The target is the protein component of ribonuclease P from Fusibacter. Its binding site combines a helical stretch (Pro9, Ser10, Phe12, Ser13, Tyr16 and Lys17) with strand residues Tyr30, Ser44 and Val81, bordered by Lys7, Lys8, Ser46 and Lys47. All structures and binding changes described here are computational predictions, not experimental observations.

Target sequence: MTFESLKKPSEFSKVYKRGKSFADKNIVVYYMPNHLNITRIGFSISKKVGNSVVRNRTRRLIRESFRTTFEGFDGYDLIFVARVRSNQADYHEIKRSLKYIFKRINIS

The starting design, a 66-residue minibinder that meets the site mainly through its second helix, is the first lead: QPVEDMFDPEDEGDILFALRYAINALKSGNYLKKDIRYLKRAFTRYAKKHGDKDFLKALEETFPGQ

Predicted starting complex, target first:
Amino acid sequence: MTFESLKKPSEFSKVYKRGKSFADKNIVVYYMPNHLNITRIGFSISKKVGNSVVRNRTRRLIRESFRTTFEGFDGYDLIFVARVRSNQADYHEIKRSLKYIFKRINIS
Amino acid sequence: QPVEDMFDPEDEGDILFALRYAINALKSGNYLKKDIRYLKRAFTRYAKKHGDKDFLKALEETFPGQ
């Protein structure tokens, strides 16, 4: 699956304000229609999750789990918020979190 | 916990995380006015430092004008 980056603080603000969210112990997913017929994803990972190495690993695990597991999110902006517990999660745990969350959100 | 201790206003990743916190607090009405003033000032400084006019506009639309 292909997607673009959501990076601008103003775009994050819109998703936080107007979007819906659902979470498990590892990740919060915010989601909102974007009317662009593409998928955009952004990441929010605070310093409480860990140092830059840990945060970069966490972002990569979420990004790759999403990219390899899911399809059909064109038209949505998504923000993945890493919760502190995610710093202990491997690829399989992150993938399971996303499967659970997206099944409950039911937008794909 | 003081909001000043929750994030580094010079770190982009923390700014995006703190923005989530601030918006959730505003939506719930469960916040101290001083915390929201601090966060708005921090976000505004960040936006001005980076010349981010879209963020400045979003901040004025989102945060109380007091």

## Variant 1: D11K/K27N

Binder Asp11, in a loop, has no stable target contact, while Lys27 hydrogen-bonds to the backbone of target Tyr16 and Lys17. Introducing D11K/K27N greatly weakens predicted binding. Neither new residue holds a contact. Asparagine is probably too short to reach that backbone, and Lys11 adds positive charge facing a lysine-rich target.

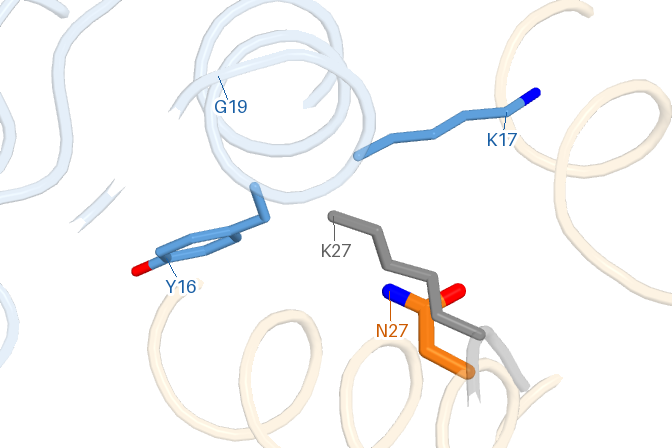
K27N near target Tyr16, Lys17 and Gly19, with the old side chain gray, the new one orange and target residues blue. Each close-up shows one of several predicted models, with close polar atoms joined by dashes; some don't hold up in repeat predictions, and the text doesn't count them.

## Variant 2: E12I/I23L

Binder Glu12 grazes target Lys7, and Ile23 rests against target Ser13, Tyr16 and Lys17. The E12I/I23L variant is predicted to bind worse and is dropped. Ile12 only brushes target Pro9, while Leu23 loses target Lys17, which binder Lys27 now leans on. Leucine's different branching may suit this surface less well, although the lost charge at position 12 could also matter.

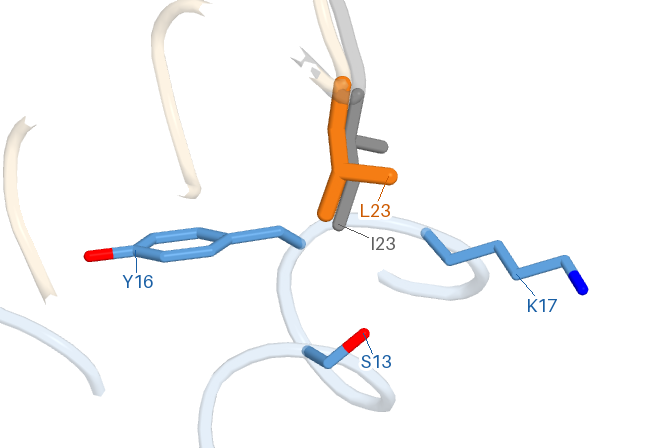
I23L beside target Ser13, Tyr16 and Lys17.

## Variant 3: L19M/F55W

Binder Leu19 lies against target Ser13 and Tyr16, and Phe55, in the fourth helix, covers target Pro9. With L19M/F55W, modelled binding is impaired. Met19 reaches further, adding target Pro9 and Phe12, and Trp55 stays on Pro9. However, binder Leu16 loses its backbone hydrogen bond to target Tyr16, and Ile23 leaves target Ser13. The larger side chains may displace their neighbours.

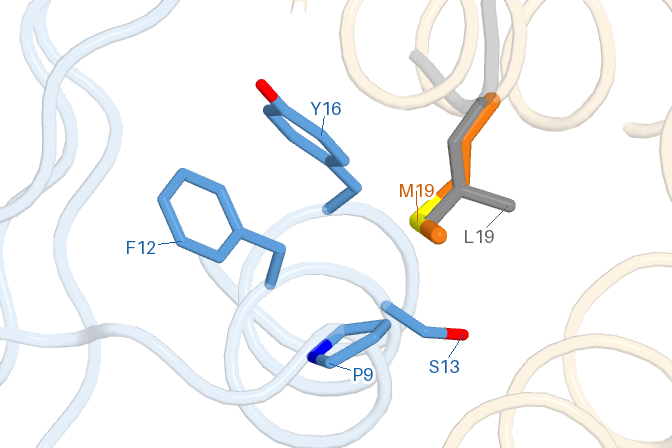
L19M among target Pro9, Phe12, Ser13 and Tyr16.

## Variant 4: K27R/F55L

Binder Lys27 bonds to the target backbone at Tyr16 and Lys17, and Phe55 sits on target Pro9. The K27R/F55L pair sharply weakens computed binding. No reliable bound arrangement emerges, so contacts cannot explain the loss. Arginine keeps the charge but changes the bonding geometry, and leucine removes a ring that may suit proline.

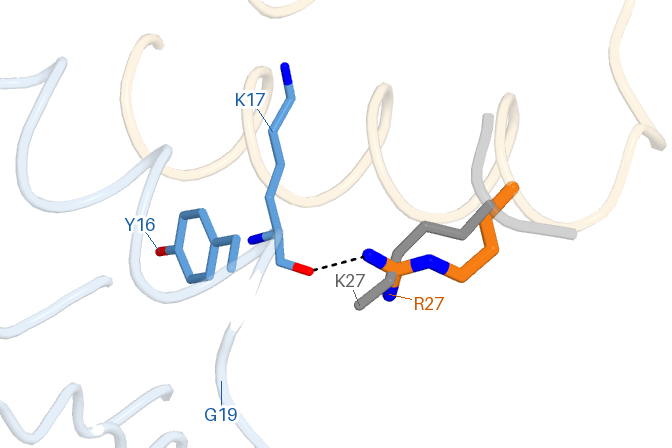
K27R near target Tyr16, Lys17 and Gly19.

## Variant 5: D8E/L16Y

Binder Asp8 forms a salt bridge with target Lys47. Binder Leu16 nestles against target Pro9 and Phe12, its backbone bonded to target Tyr16. The D8E/L16Y variant is discarded, with poorer predicted binding. Glu8 keeps the bridge, and the new tyrosine retains leucine's contacts while reaching target Ser44 and bonding to the backbone of target Lys7. These richer contacts do not explain the decline.

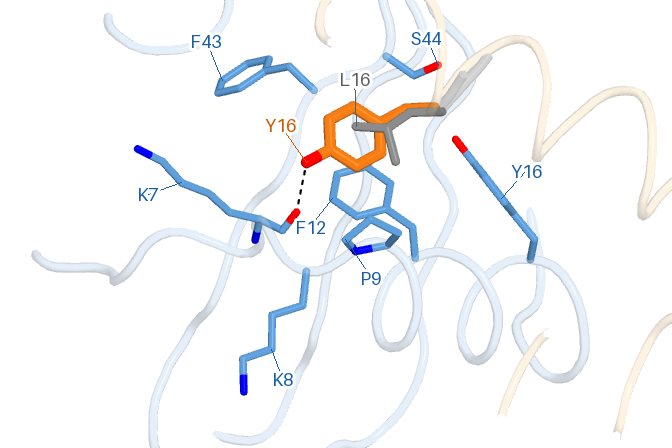
L16Y among target Lys7, Pro9, Phe12, Tyr16 and Ser44.

## Variant 6: L16S/F17R

Binder Leu16 contacts target Pro9, Phe12 and Tyr16, while Phe17 lies across target Ser46 and Val81. Changing them by L16S/F17R impairs expected binding. Ser16 still touches target Phe12 and bonds to target Tyr16 but gives up Pro9, and Arg17 keeps only target Ser46. Lost nonpolar coverage is a plausible cause, as is positive charge near target Lys47.

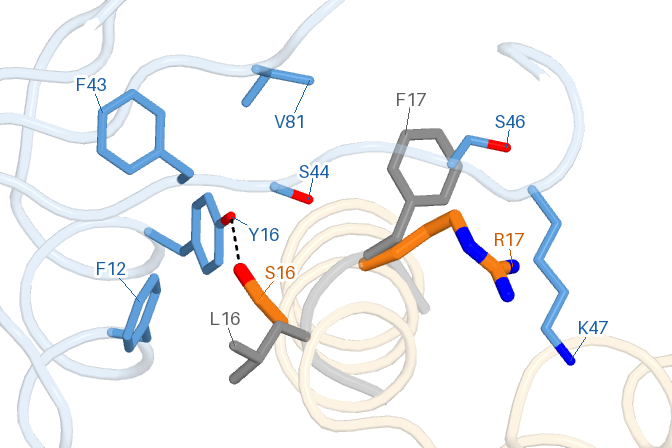
L16S/F17R with target Phe12, Tyr16, Ser46, Lys47 and Val81.

## Variant 7: L19E/A58R

Binder Leu19 rests on target Ser13 and Tyr16, and Ala58 sits against target Ser10. Substituting L19E/A58R severely weakens predicted binding. The model cannot place this binder with confidence. Burying a carboxylate where leucine lay would be costly, and arginine may not fit alanine's space, but these effects are not separated.

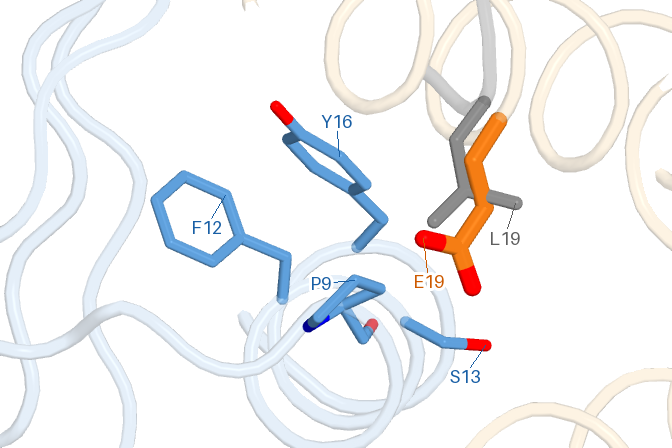
L19E near target Pro9, Phe12, Ser13 and Tyr16, with the variant overlaid on the earlier design's pose.

## Variant 8: K27N/F55L

Binder Lys27 again starts bonded to the backbone of target Tyr16 and Lys17, with Phe55 on target Pro9. The K27N/F55L variant is predicted to bind far worse and is rejected. Its placement on the target is uncertain. Both substitutions have appeared in other large losses, suggesting that lysine's reach, phenylalanine's ring or both matter.

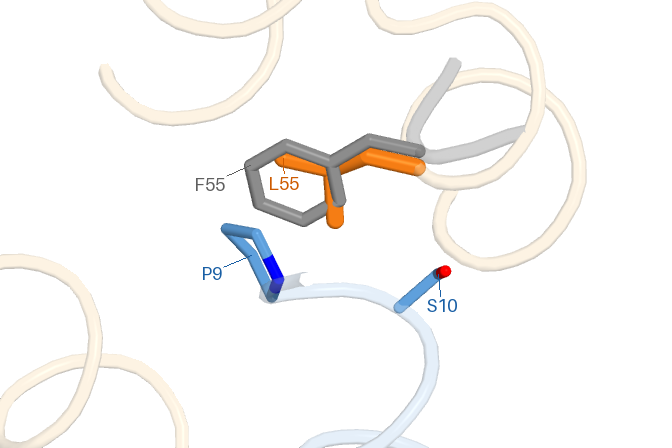
F55L beside target Pro9 and Ser10.

## Variant 9: F17H/R20M

Binder Phe17 covers target Ser46 and Val81. Binder Arg20 lies along target Tyr16, Tyr30 and Val81 and hydrogen-bonds to Tyr30. With F17H/R20M, modelled binding is enhanced, and this becomes the current lead. His17 exchanges the Val81 contact for a hydrogen bond to target Ser44, while Met20 preserves arginine's packing without its hydrogen bond. Histidine may suit the serines, and uncharged methionine the largely nonpolar patch beside them.

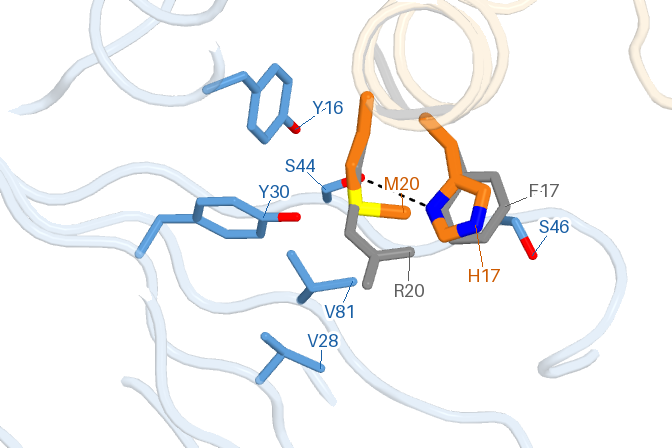
F17H/R20M with target Tyr16, Tyr30, Ser44, Ser46 and Val81.

## Variant 10: L16M/T62L

Binder Leu16 touches target Pro9, Phe12 and Tyr16, while Thr62 both contacts and hydrogen-bonds to target Lys17. Introducing L16M/T62L leaves predicted binding essentially unchanged, so the current lead stands. Met16 reproduces leucine's contacts, whereas Leu62 disengages. Binder Lys27 makes more contact with target Lys17, and binder Asp54 pairs with target Lys8, perhaps compensating.

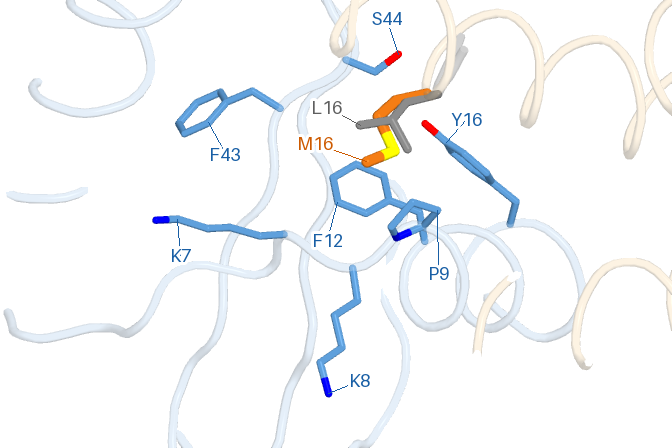
L16M among target Pro9, Phe12, Tyr16 and neighbouring residues.

## Variant 11: D8P/F55W

In the current lead, binder Asp8 only skims target Lys47, and Phe55 remains on target Pro9. The D8P/F55W variant is set aside, with much poorer computed binding. Pro8 bonds through its backbone to target Lys47, Trp55 keeps target Pro9, and salt bridges form elsewhere. Yet binder Leu16 and Leu19 both lose target Tyr16. Both tryptophan variants lose the Leu16 bond, hinting that the bulkier ring shifts the second helix.

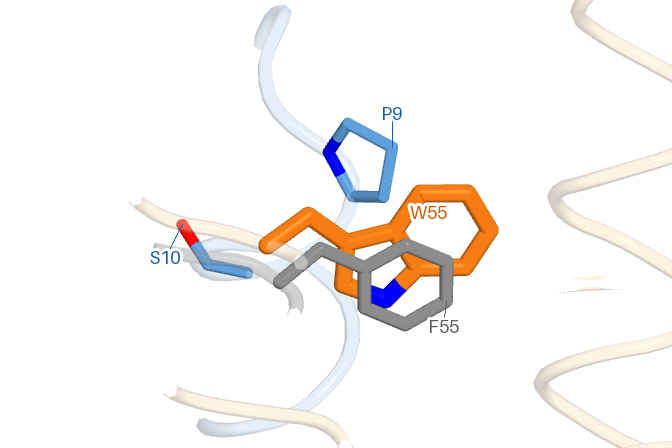
F55W beside target Pro9 and Ser10.

## Variant 12: F43L/T62I

Binder Phe43, in the third helix, has no lasting target contact, and Thr62 bonds to target Lys17. The binder is changed by F43L/T62I, and predicted binding improves, giving a new lead. Leu43 remains off the interface, and Ile62 merely grazes target Ser13. Elsewhere, binder Asp8 regains its salt bridge to target Lys47, Asp11 meets that lysine, and Asp14 meets target Ser46. The benefit may be indirect, through altered packing within the binder.

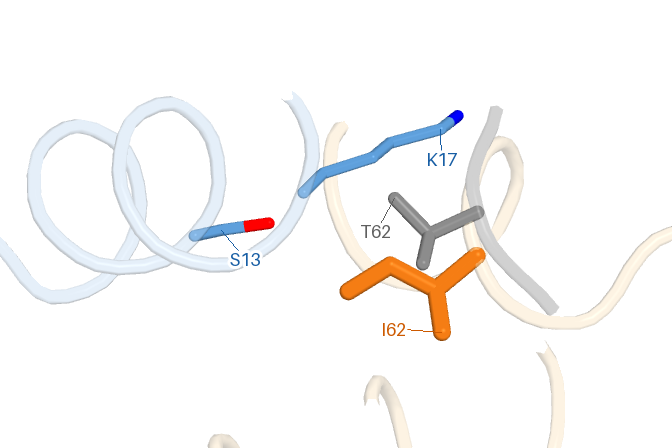
T62I near target Ser13 and Lys17.

## Variant 13: I23L/A58I

Binder Ile23 spans target Ser13, Tyr16 and Lys17, and Ala58 abuts target Ser10. Together, I23L/A58I greatly weaken modelled binding. Leu23 loses target Ser13, which Ile58 now touches. Binder Asn24 loses its hydrogen bond to target Tyr30, and Lys27 its bonds to the target backbone. Extra bulk at position 58 or altered branching at 23 may lever this end of the helix away.

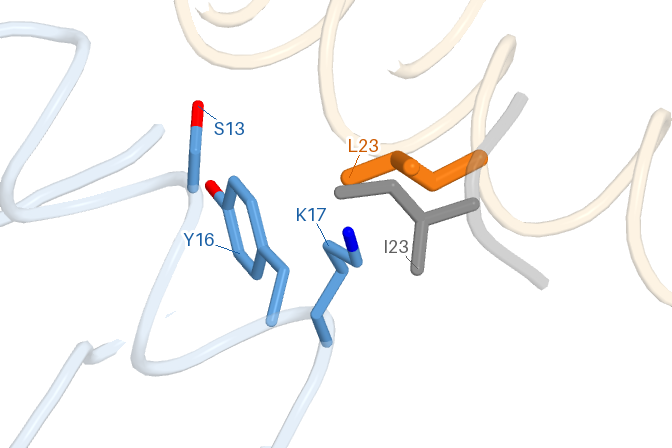
I23L against target Ser13, Tyr16 and Lys17.

## Variant 14: E10D/E12Y

Neither binder Glu10, in the loop, nor Glu12, early in the second helix, contacts the target consistently. The E10D/E12Y variant is predicted to bind better and becomes the current lead. Asp10 stays unengaged, but Tyr12 lies against target Pro9 and hydrogen-bonds to the backbone of target Lys7. Binder Glu61 also gains a backbone bond to target Lys17. Tyrosine's ring and hydroxyl plausibly extend the interface, though neither substitution is tested alone.

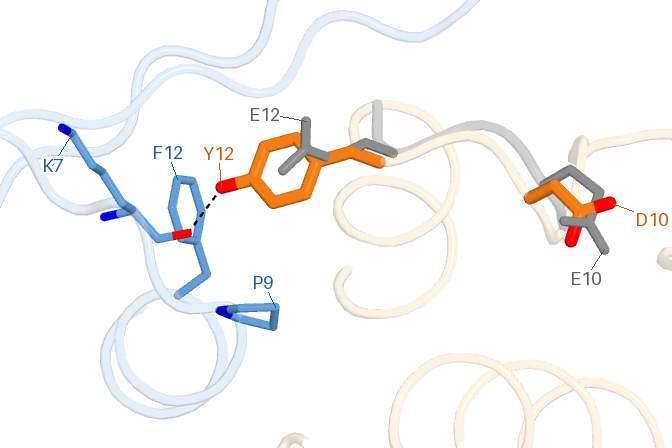
E10D/E12Y near target Lys7, Pro9 and Phe12.

## Variant 15: I23E/N24I

Binder Ile23 contacts target Ser13, Tyr16 and Lys17, while Asn24 hydrogen-bonds to target Tyr30. After I23E/N24I, expected binding is severely impaired. No dependable complex is obtained. The pair reverses the local chemistry, putting charge at a packing position and removing a hydrogen-bonding group, and either change could be responsible.

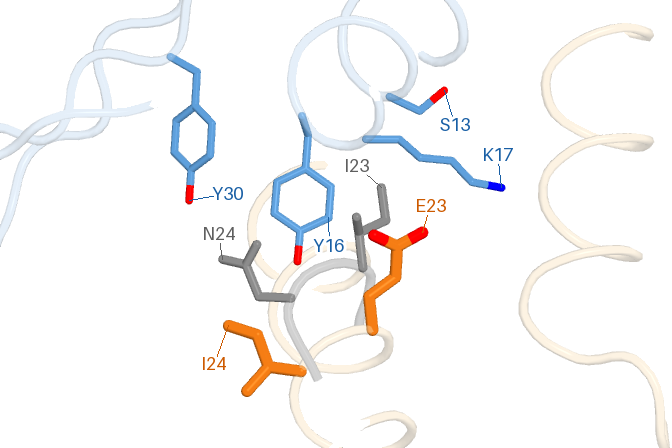
I23E/N24I near target Ser13, Tyr16, Lys17 and Tyr30.

## Variant 16: H17T/P64A

In the current lead, binder His17 touches target Ser46 but no longer bonds to Ser44, and Pro64, in the terminal loop, makes no stable contact. Introducing H17T/P64A strengthens predicted binding, and both are retained. Thr17 restores the hydrogen bond to target Ser44 and keeps Ser46, while Ala64 stays unengaged and the Glu61 bond disappears. A compact hydroxyl-bearing side chain may suit these serines, although an indirect contribution from Ala64 remains possible.

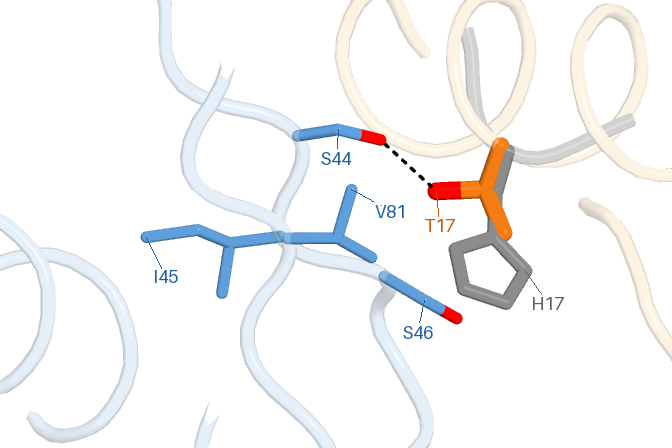
H17T with target Ser44, Ile45, Ser46 and Val81.

## What the predictions favor

The best design carries E10D/E12Y/F17T/R20M/F43L/T62I/P64A and is predicted to bind far better than the starting design, with a confidently modelled interface.

Final sequence: QPVEDMFDPDDYGDILTALMYAINALKSGNYLKKDIRYLKRALTRYAKKHGDKDFLKALEEIFAGQ

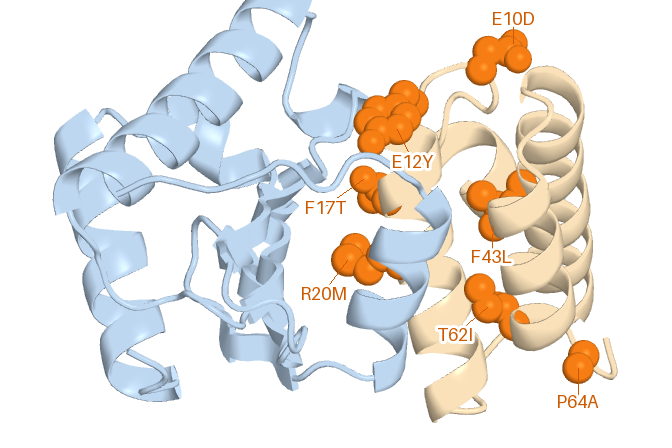
The final complex, with the target pale blue, the binder pale orange and side chains differing from the start as orange spheres.

Since substitutions come in pairs, individual preferences remain inferences. The predictions favor a nonpolar face on the binder's second helix: leucine or methionine at 16 against target Pro9 and Phe12, Leu19 and Ile23 along target Ser13 and Tyr16, and Met20 over target Tyr16, Tyr30 and Val81. From the fourth helix, Phe55 covers target Pro9 and the small Ala58 fits against target Ser10.

Polar contacts surround this core. Binder Tyr12 bonds to the backbone of target Lys7, Thr17 to target Ser44, Asn24 to target Tyr30, and Lys27 to the backbone of target Tyr16 and Lys17. Binder Asp8 and Asp14 engage target Lys47, and Asp54 pairs with target Lys8.

The predictions disfavor variants that replace binder Lys27 or Phe55, put charge at 19 or 23, exchange Ile23 for leucine, or enlarge Ala58. Additional contacts alone do not ensure better predicted binding, particularly when they come at the expense of those around target Tyr16.